# Mutating a nanobody against a DUF952 domain-containing protein

The target is a DUF952 domain-containing protein from a Chloroflexota bacterium.

Target sequence: MADITYHGVPQPYWNALAPAEPYVPPDFEREGFIHCTDGSEAISIILTQYHKEDAGEWLVLSIDKSRIAAPVKYEDPAGIFPHVYGPLNRDAIVDVKPIGRASDGTFLLPG

Starting nanobody, numbered sequentially: EVQLVESGGGVVQPGGSLRLSCVASRIDYILPFVAWYRQTPGNQRDWLATIIGRDTTKYADSVKGRFTVSRDNAKNTVYLQMNSLRPEDTALYYCRDELNDYWGQGTLVTVSS

Computed backbone of the complex, before any changes:
């Protein structure tokens, strides 16, 4: 049974990356870790909170936590938001799907 | 600014039940990510339960199986159902909007014979 966490990324950014290179998100240099979210409804709520006004297409990565090579740390009391401290190895990414949006920019459940 | 308002606290015997409610002070303010905490005098607030959306819930080990967090989206209300209450559950109970860091004033729960 896979233990899945989720990460959202703008589609143009993802499409511009070299597919063989470990993934880093756009804000990785500033923050030093990758934000992930346990729960498919939770990722849509988090993306809406922070990116509702960011126009364009987004993707959600499904990430198998058991395959992540970099250190993973939960820093929230509920254990919902793992932080990945390093570039994400591509073989940990088990699915990549577009995420839909309502007309007001709200992110819908991943399909 | 938004304030959260807890209600439903009171005095109950051991083994009893209470349901706490959490609402925002603004009727149009949506609470998609709420957690419950409790505090006894002289101690830090302890995390109890979290709800994100409808389906994502998490519980502290100390309350798992006894407490249930839920929401009624039509009423924009988050609930904490507390069953099988024990004297060590006596505390001031708070809800928190985890996205915007808004807290309520707390509602007192006393479990006593």

Every structure and binding outcome here comes from prediction, and none from measurement.

## Step 1: I52->V/G53->S/T56->I

Q: What does I52->V/G53->S/T56->I do in the binder's CDR2?

A: It gives a poorer predicted binder than the start, which remains the running best. I52 lies against target A42, I45 and I80, while the shorter valine keeps only A42. S53 hydrogen-bonds to target E41, but the backbones of binder R54 and D55 stop doing so.

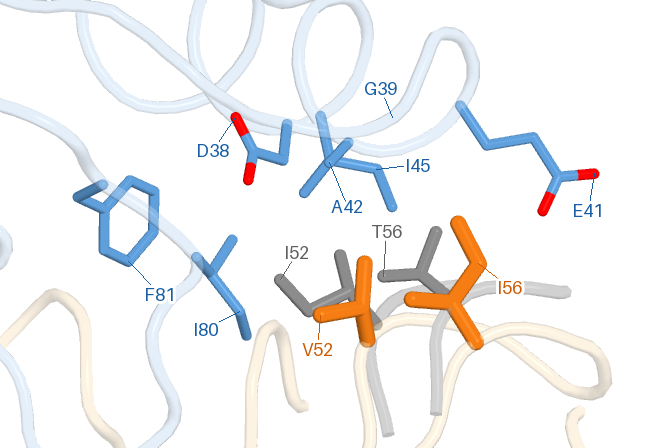
I52->V/T56->I near target E41, A42 and I80, with old side chains gray, new ones orange and target residues blue. Here and below, any dashes link polar atoms that lie close in one sampled model; only those that persist from model to model count as bonds in the text.

## Step 2: F33->L/I52->S/R54->K

Q: How does F33->L/I52->S/R54->K fare across CDR1 and CDR2?

A: It is predicted to be strongly deleterious, and the binder cannot be placed reliably. Binder F33 normally meets target I46 and F81, so shrinking it while making position 52 polar may remove too much hydrophobic contact.

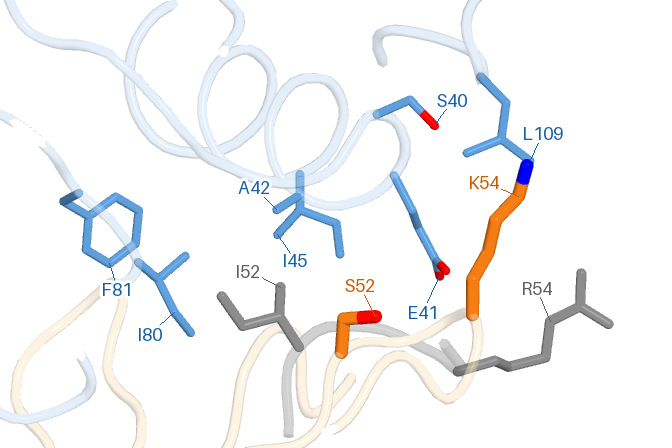
I52->S/R54->K near target E41, I45 and I80.

## Step 3: T50->S/L99->K/N100->M

Q: What follows from T50->S/L99->K/N100->M?

A: The result is a far poorer predicted binder with an uncertain pose. In CDR3, L99 rests against target Q49 and N100 hydrogen-bonds to it, a bond methionine is ill suited to replace. Serine also lacks the methyl group of T50, which touches target A78 and I80.

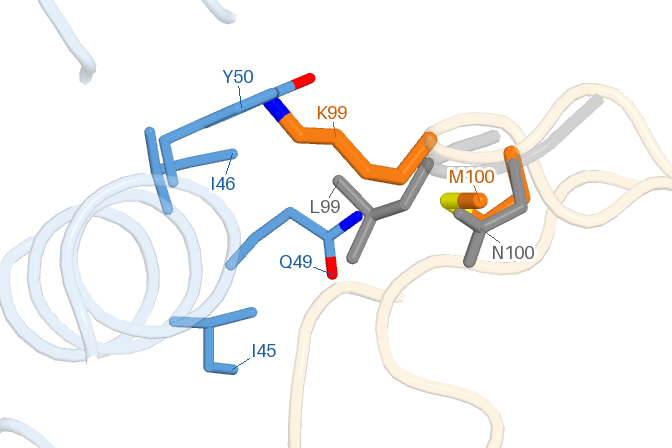
L99->K/N100->M laid onto the earlier design's pose, near target Q49 and Y50.

## Step 4: F33->M/D55->S/K58->R

Q: How does F33->M/D55->S/K58->R compare with the start?

A: It is a better predicted binder and becomes the running best. D55 puts a negative charge beside target E41, whereas serine removes that charge, keeps the backbone hydrogen bond and adds a side-chain bond. This plausibly helps, though no mutation is tested alone.

M33 keeps target F81 but gives up I46, which binder L99 now reaches. R58 lies against target A78 and I80, as the lysine does.

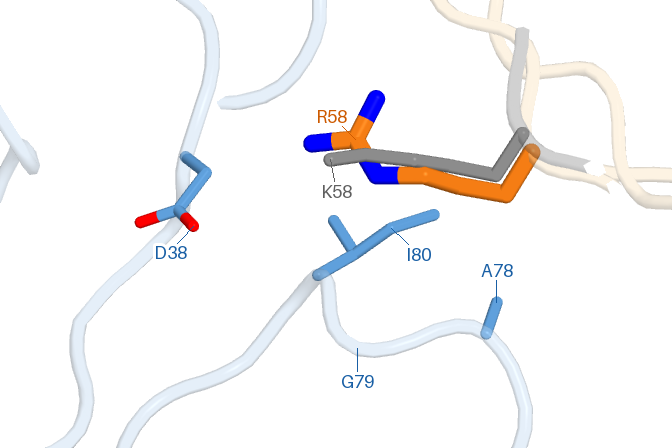
K58->R beside target A78 and I80.

## Step 5: T50->W/I52->V/R58->L

Q: What happens with T50->W/I52->V/R58->L?

A: The set is predicted to be highly deleterious, and no dependable complex emerges. All three positions face the target loop holding A78 and I80. Tryptophan may crowd it, while valine and leucine shorten the binder's reach.

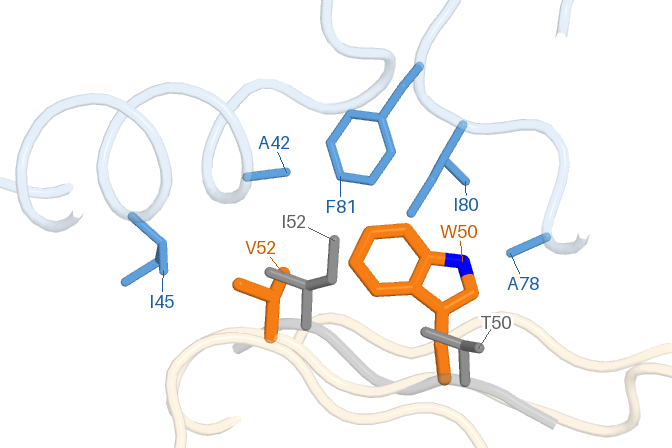
T50->W/I52->V near target A78, I80 and F81.

## Step 6: P32->T/S55->G/L99->I

Q: What is the effect of P32->T/S55->G/L99->I?

A: It makes a much poorer predicted binder. G55 retains the backbone bond to target E41 but has no hydroxyl to offer. I99 keeps target Q49 and loses I46, while T32 only grazes target I45.

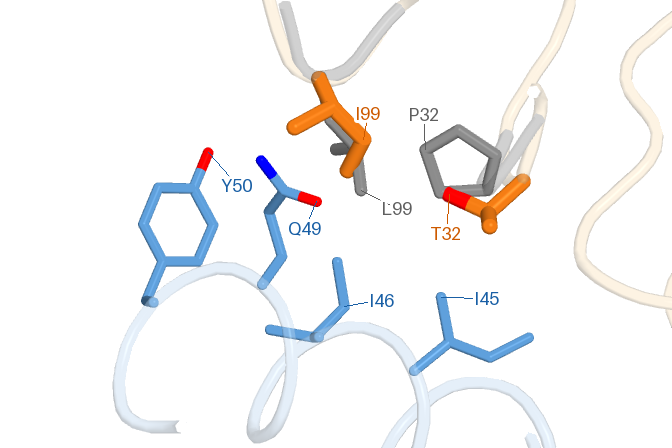
P32->T/L99->I near target I45, I46 and Q49.

## Step 7: T50->L/T56->V/L99->N

Q: Where does T50->L/T56->V/L99->N lead?

A: It leads to a far poorer predicted binder whose placement is unclear. Polar asparagine may be a weak substitute for L99 against target I46, and leucine adds bulk where T50 meets target A78.

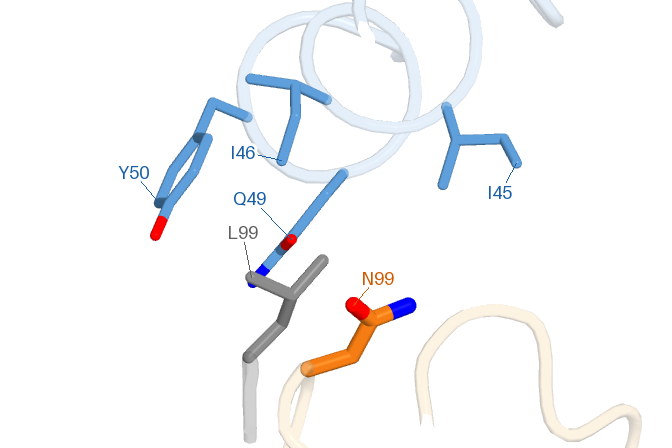
L99->N near target I46 and Q49.

## Step 8: R58->L/L99->E/N100->S

Q: How does the binder respond to R58->L/L99->E/N100->S?

A: The combination is predicted to be severely deleterious, leaving the pose in doubt. Glutamate would bring a charge beside hydrophobic target I46, and serine may be too short to replace the bond from N100 to target Q49.

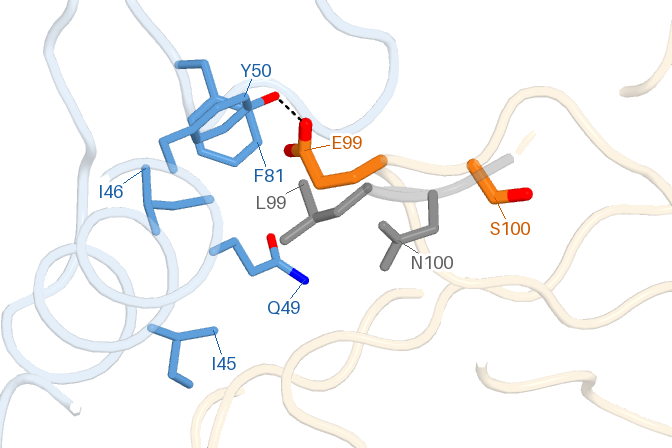
L99->E/N100->S near target I46, Q49 and Y50.

## Step 9: G53->K/S55->H/R58->W

Q: What comes of G53->K/S55->H/R58->W in CDR2?

A: This is a much poorer predicted binder, without a trustworthy pose. Lysine might seem a partner for target E41, but larger side chains at 53 and 55 could disturb the turn that already bonds to it.

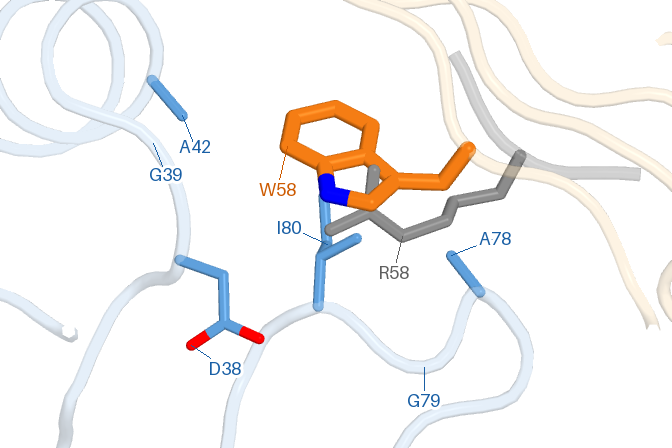
R58->W near target D38, A78 and I80.

## Step 10: M33->L/I52->Y/T56->L

Q: How does M33->L/I52->Y/T56->L perform?

A: It is predicted to be strongly deleterious. L33 still meets target F81, but Y52 loses target I45. L56 settles against target E41, and binder S55 stops bonding to that glutamate. New hydrogen bonds involving binder R58 and L99 apparently do not compensate.

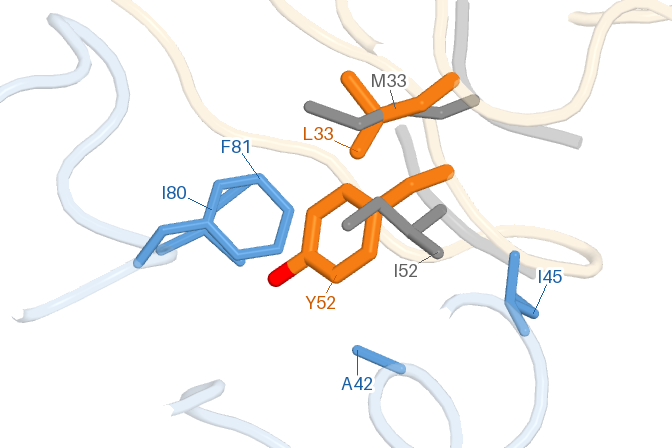
M33->L/I52->Y near target A42, I45, I80 and F81.

## Step 11: I52->L

Q: What does I52->L do by itself?

A: The mutation is predicted to be beneficial and joins the running best. Leucine keeps target A42, I45 and I80 and also reaches F81, while binder T56 comes to rest on I80. The two isomers are the same size, so leucine's branch, farther from the backbone, probably fits this hydrophobic patch better.

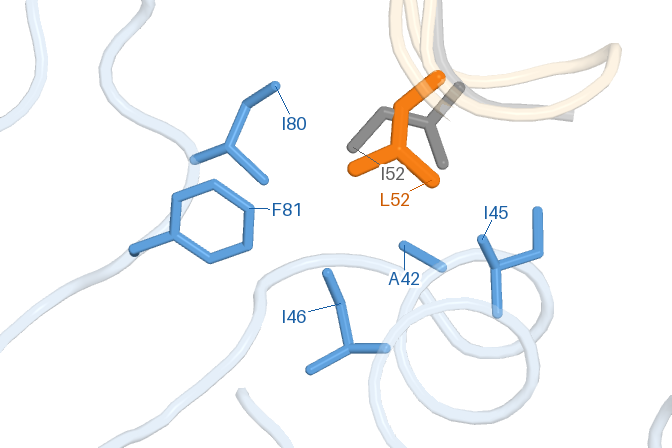
I52->L among target A42, I45, I80 and F81.

## Step 12: L52->A/S55->A/L99->G

Q: What results from L52->A/S55->A/L99->G?

A: A far poorer predicted binder results, with no settled position on the target. The mutations strip away both leucine side chains and the hydroxyl that bonds to target E41, probably leaving too little to hold on with.

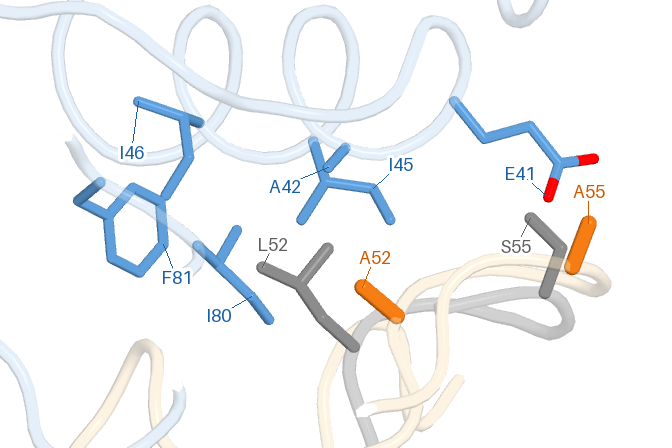
L52->A/S55->A near target E41, I45 and F81.

## Step 13: Y29->H/P32->K/T56->I

Q: How does Y29->H/P32->K/T56->I compare with the running best?

A: It is predicted to be roughly neutral and is not carried forward. K32 sits more firmly on target I45 than proline does, and I56 adds target A42. Possibly offsetting this, binder L52 loses target F81, L99 loses target I46, and R58 loses a hydrogen bond to the backbone of target A78. Neither residue at 29 makes steady contact.

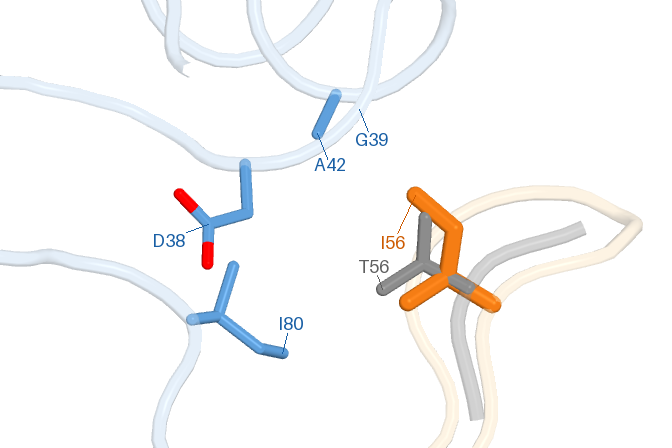
T56->I near target A42 and I80.

## Step 14: G53->F/R54->K/R58->K

Q: What does G53->F/R54->K/R58->K change?

A: It yields a much poorer predicted binder. The F53 backbone and binder T56 gain hydrogen bonds to target E41, but L52 loses target I80 and F81, and T50 loses target A78. CDR2 seems to shift toward the glutamate at the expense of hydrophobic contact.

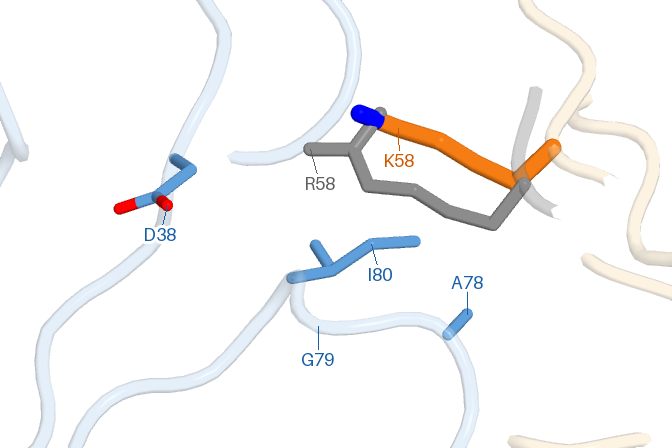
R58->K beside target A78 and I80.

## Step 15: G53->P/R58->K/L99->F

Q: How does G53->P/R58->K/L99->F turn out?

A: The set is predicted to be highly deleterious. P53 and F99 both gain contact with target I45, yet L52 again loses target I80 and F81. The S55 backbone also lets go of target E41, perhaps because proline reshapes the turn.

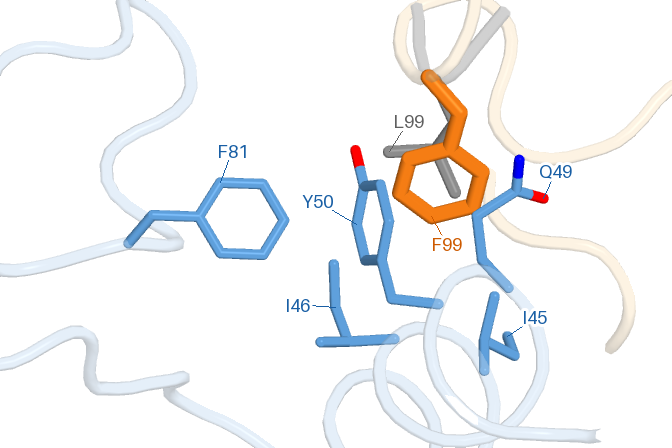
L99->F near target I45, I46 and Q49.

## Step 16: G53->Y

Q: What does G53->Y do alone?

A: It gives a poorer predicted binder. Glycine only brushes target E41 and I45. With tyrosine, CDR2 gains bonds to E41, while L52 loses target I80 and F81 and T50 loses target A78. This single mutation reproduces much of step 14, suggesting that glycine lets the loop seat properly.

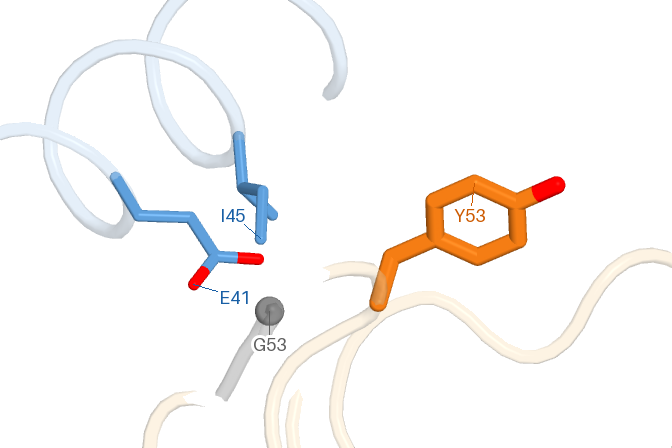
G53->Y beside target E41 and I45.

## Step 17: L52->T/S55->L/L99->I

Q: What is the outcome of L52->T/S55->L/L99->I?

A: It is predicted to be severely deleterious, and the modelled complex is unreliable. Threonine is smaller and more polar than L52, likely a poor match for the hydrophobic patch. A leucine side chain at 55 cannot hydrogen-bond to target E41.

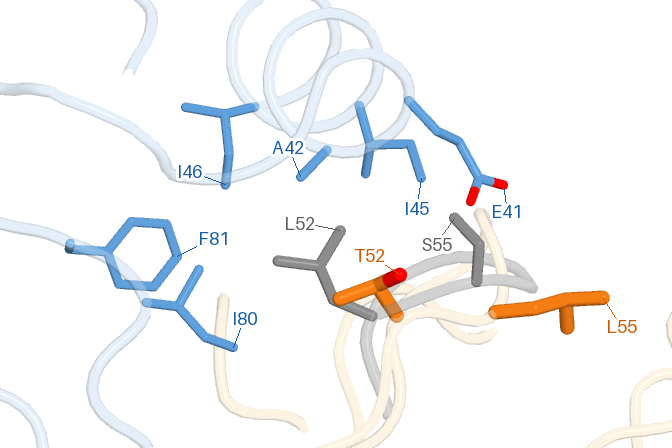
L52->T/S55->L laid onto the earlier design's pose, near target E41, I45 and F81.

## Step 18: G53->R/T56->V/R58->L

Q: How does G53->R/T56->V/R58->L fare?

A: The variant is a far poorer predicted binder, and its docking is uncertain. Arginine at 53 may unseat the loop, and leucine cannot make the side-chain bond from R58 to the backbone of target A78.

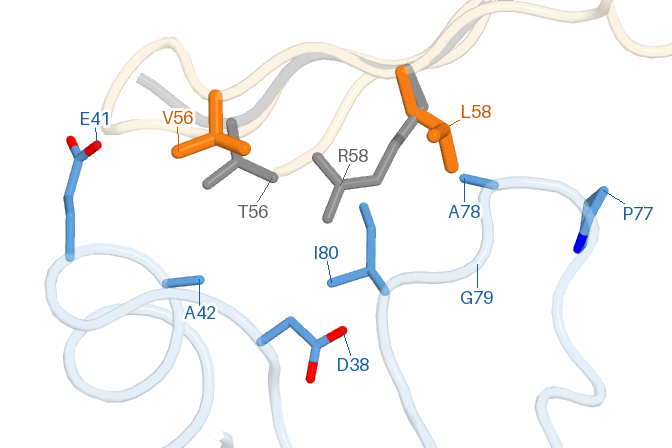
T56->V/R58->L laid onto the earlier design's pose, near target A78 and I80.

## Step 19: Y29->H/P32->K/T57->K

Q: What does Y29->H/P32->K/T57->K bring?

A: It is predicted to be beneficial and becomes the running best. K32 leans on target I45, but neither H29 nor K57 touches the target steadily. Binder R58 loses its bond to target A78, and L99 loses target I46. Unlike step 13, this variant keeps T56 and the contact between L52 and target F81, though contacts alone do not explain the gain.

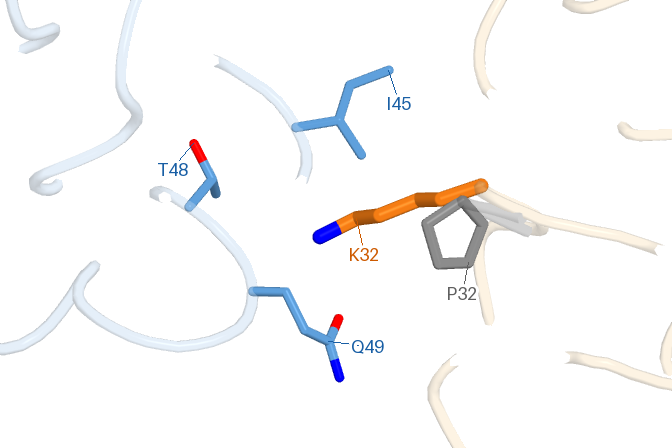
P32->K near target I45, T48 and Q49.

## What this target wants from a binder

The best design overall combines steps 4, 11 and 19. It is a far better predicted binder than the start, with a confidently modelled interface.

Final sequence: EVQLVESGGGVVQPGGSLRLSCVASRIDHILKMVAWYRQTPGNQRDWLATILGRSTKRYADSVKGRFTVSRDNAKNTVYLQMNSLRPEDTALYYCRDELNDYWGQGTLVTVSS

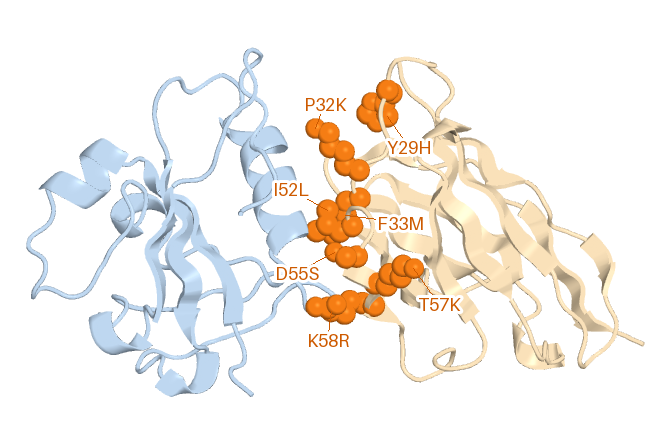
The final complex, with the target pale blue, the binder pale orange and side chains that differ from the start as orange spheres.

The predictions favor leucine at binder position 52, spanning target A42, I45, I80 and F81, and glycine at 53. These preferences have the clearest support, since each is tested by a single mutation.

The other preferences are less certain. At target E41, the predictions favor backbone hydrogen bonds from binder 54 and 55, with a small, uncharged hydroxyl side chain at 55. Binder W47, T50, T56 and R58 cover the target loop from P77 to I80, while M33 meets target F81 and K32 meets target I45. At target Q49, the favored pair is hydrophobic L99 and hydrogen-bonding N100.

The predictions argue against replacing G53, putting small, polar or aromatic residues at 52, or trading hydrophobic contact for extra bonds to target E41. Every variant that changes T50, L99 or N100 is also a much poorer predicted binder, although other mutations always accompany those changes.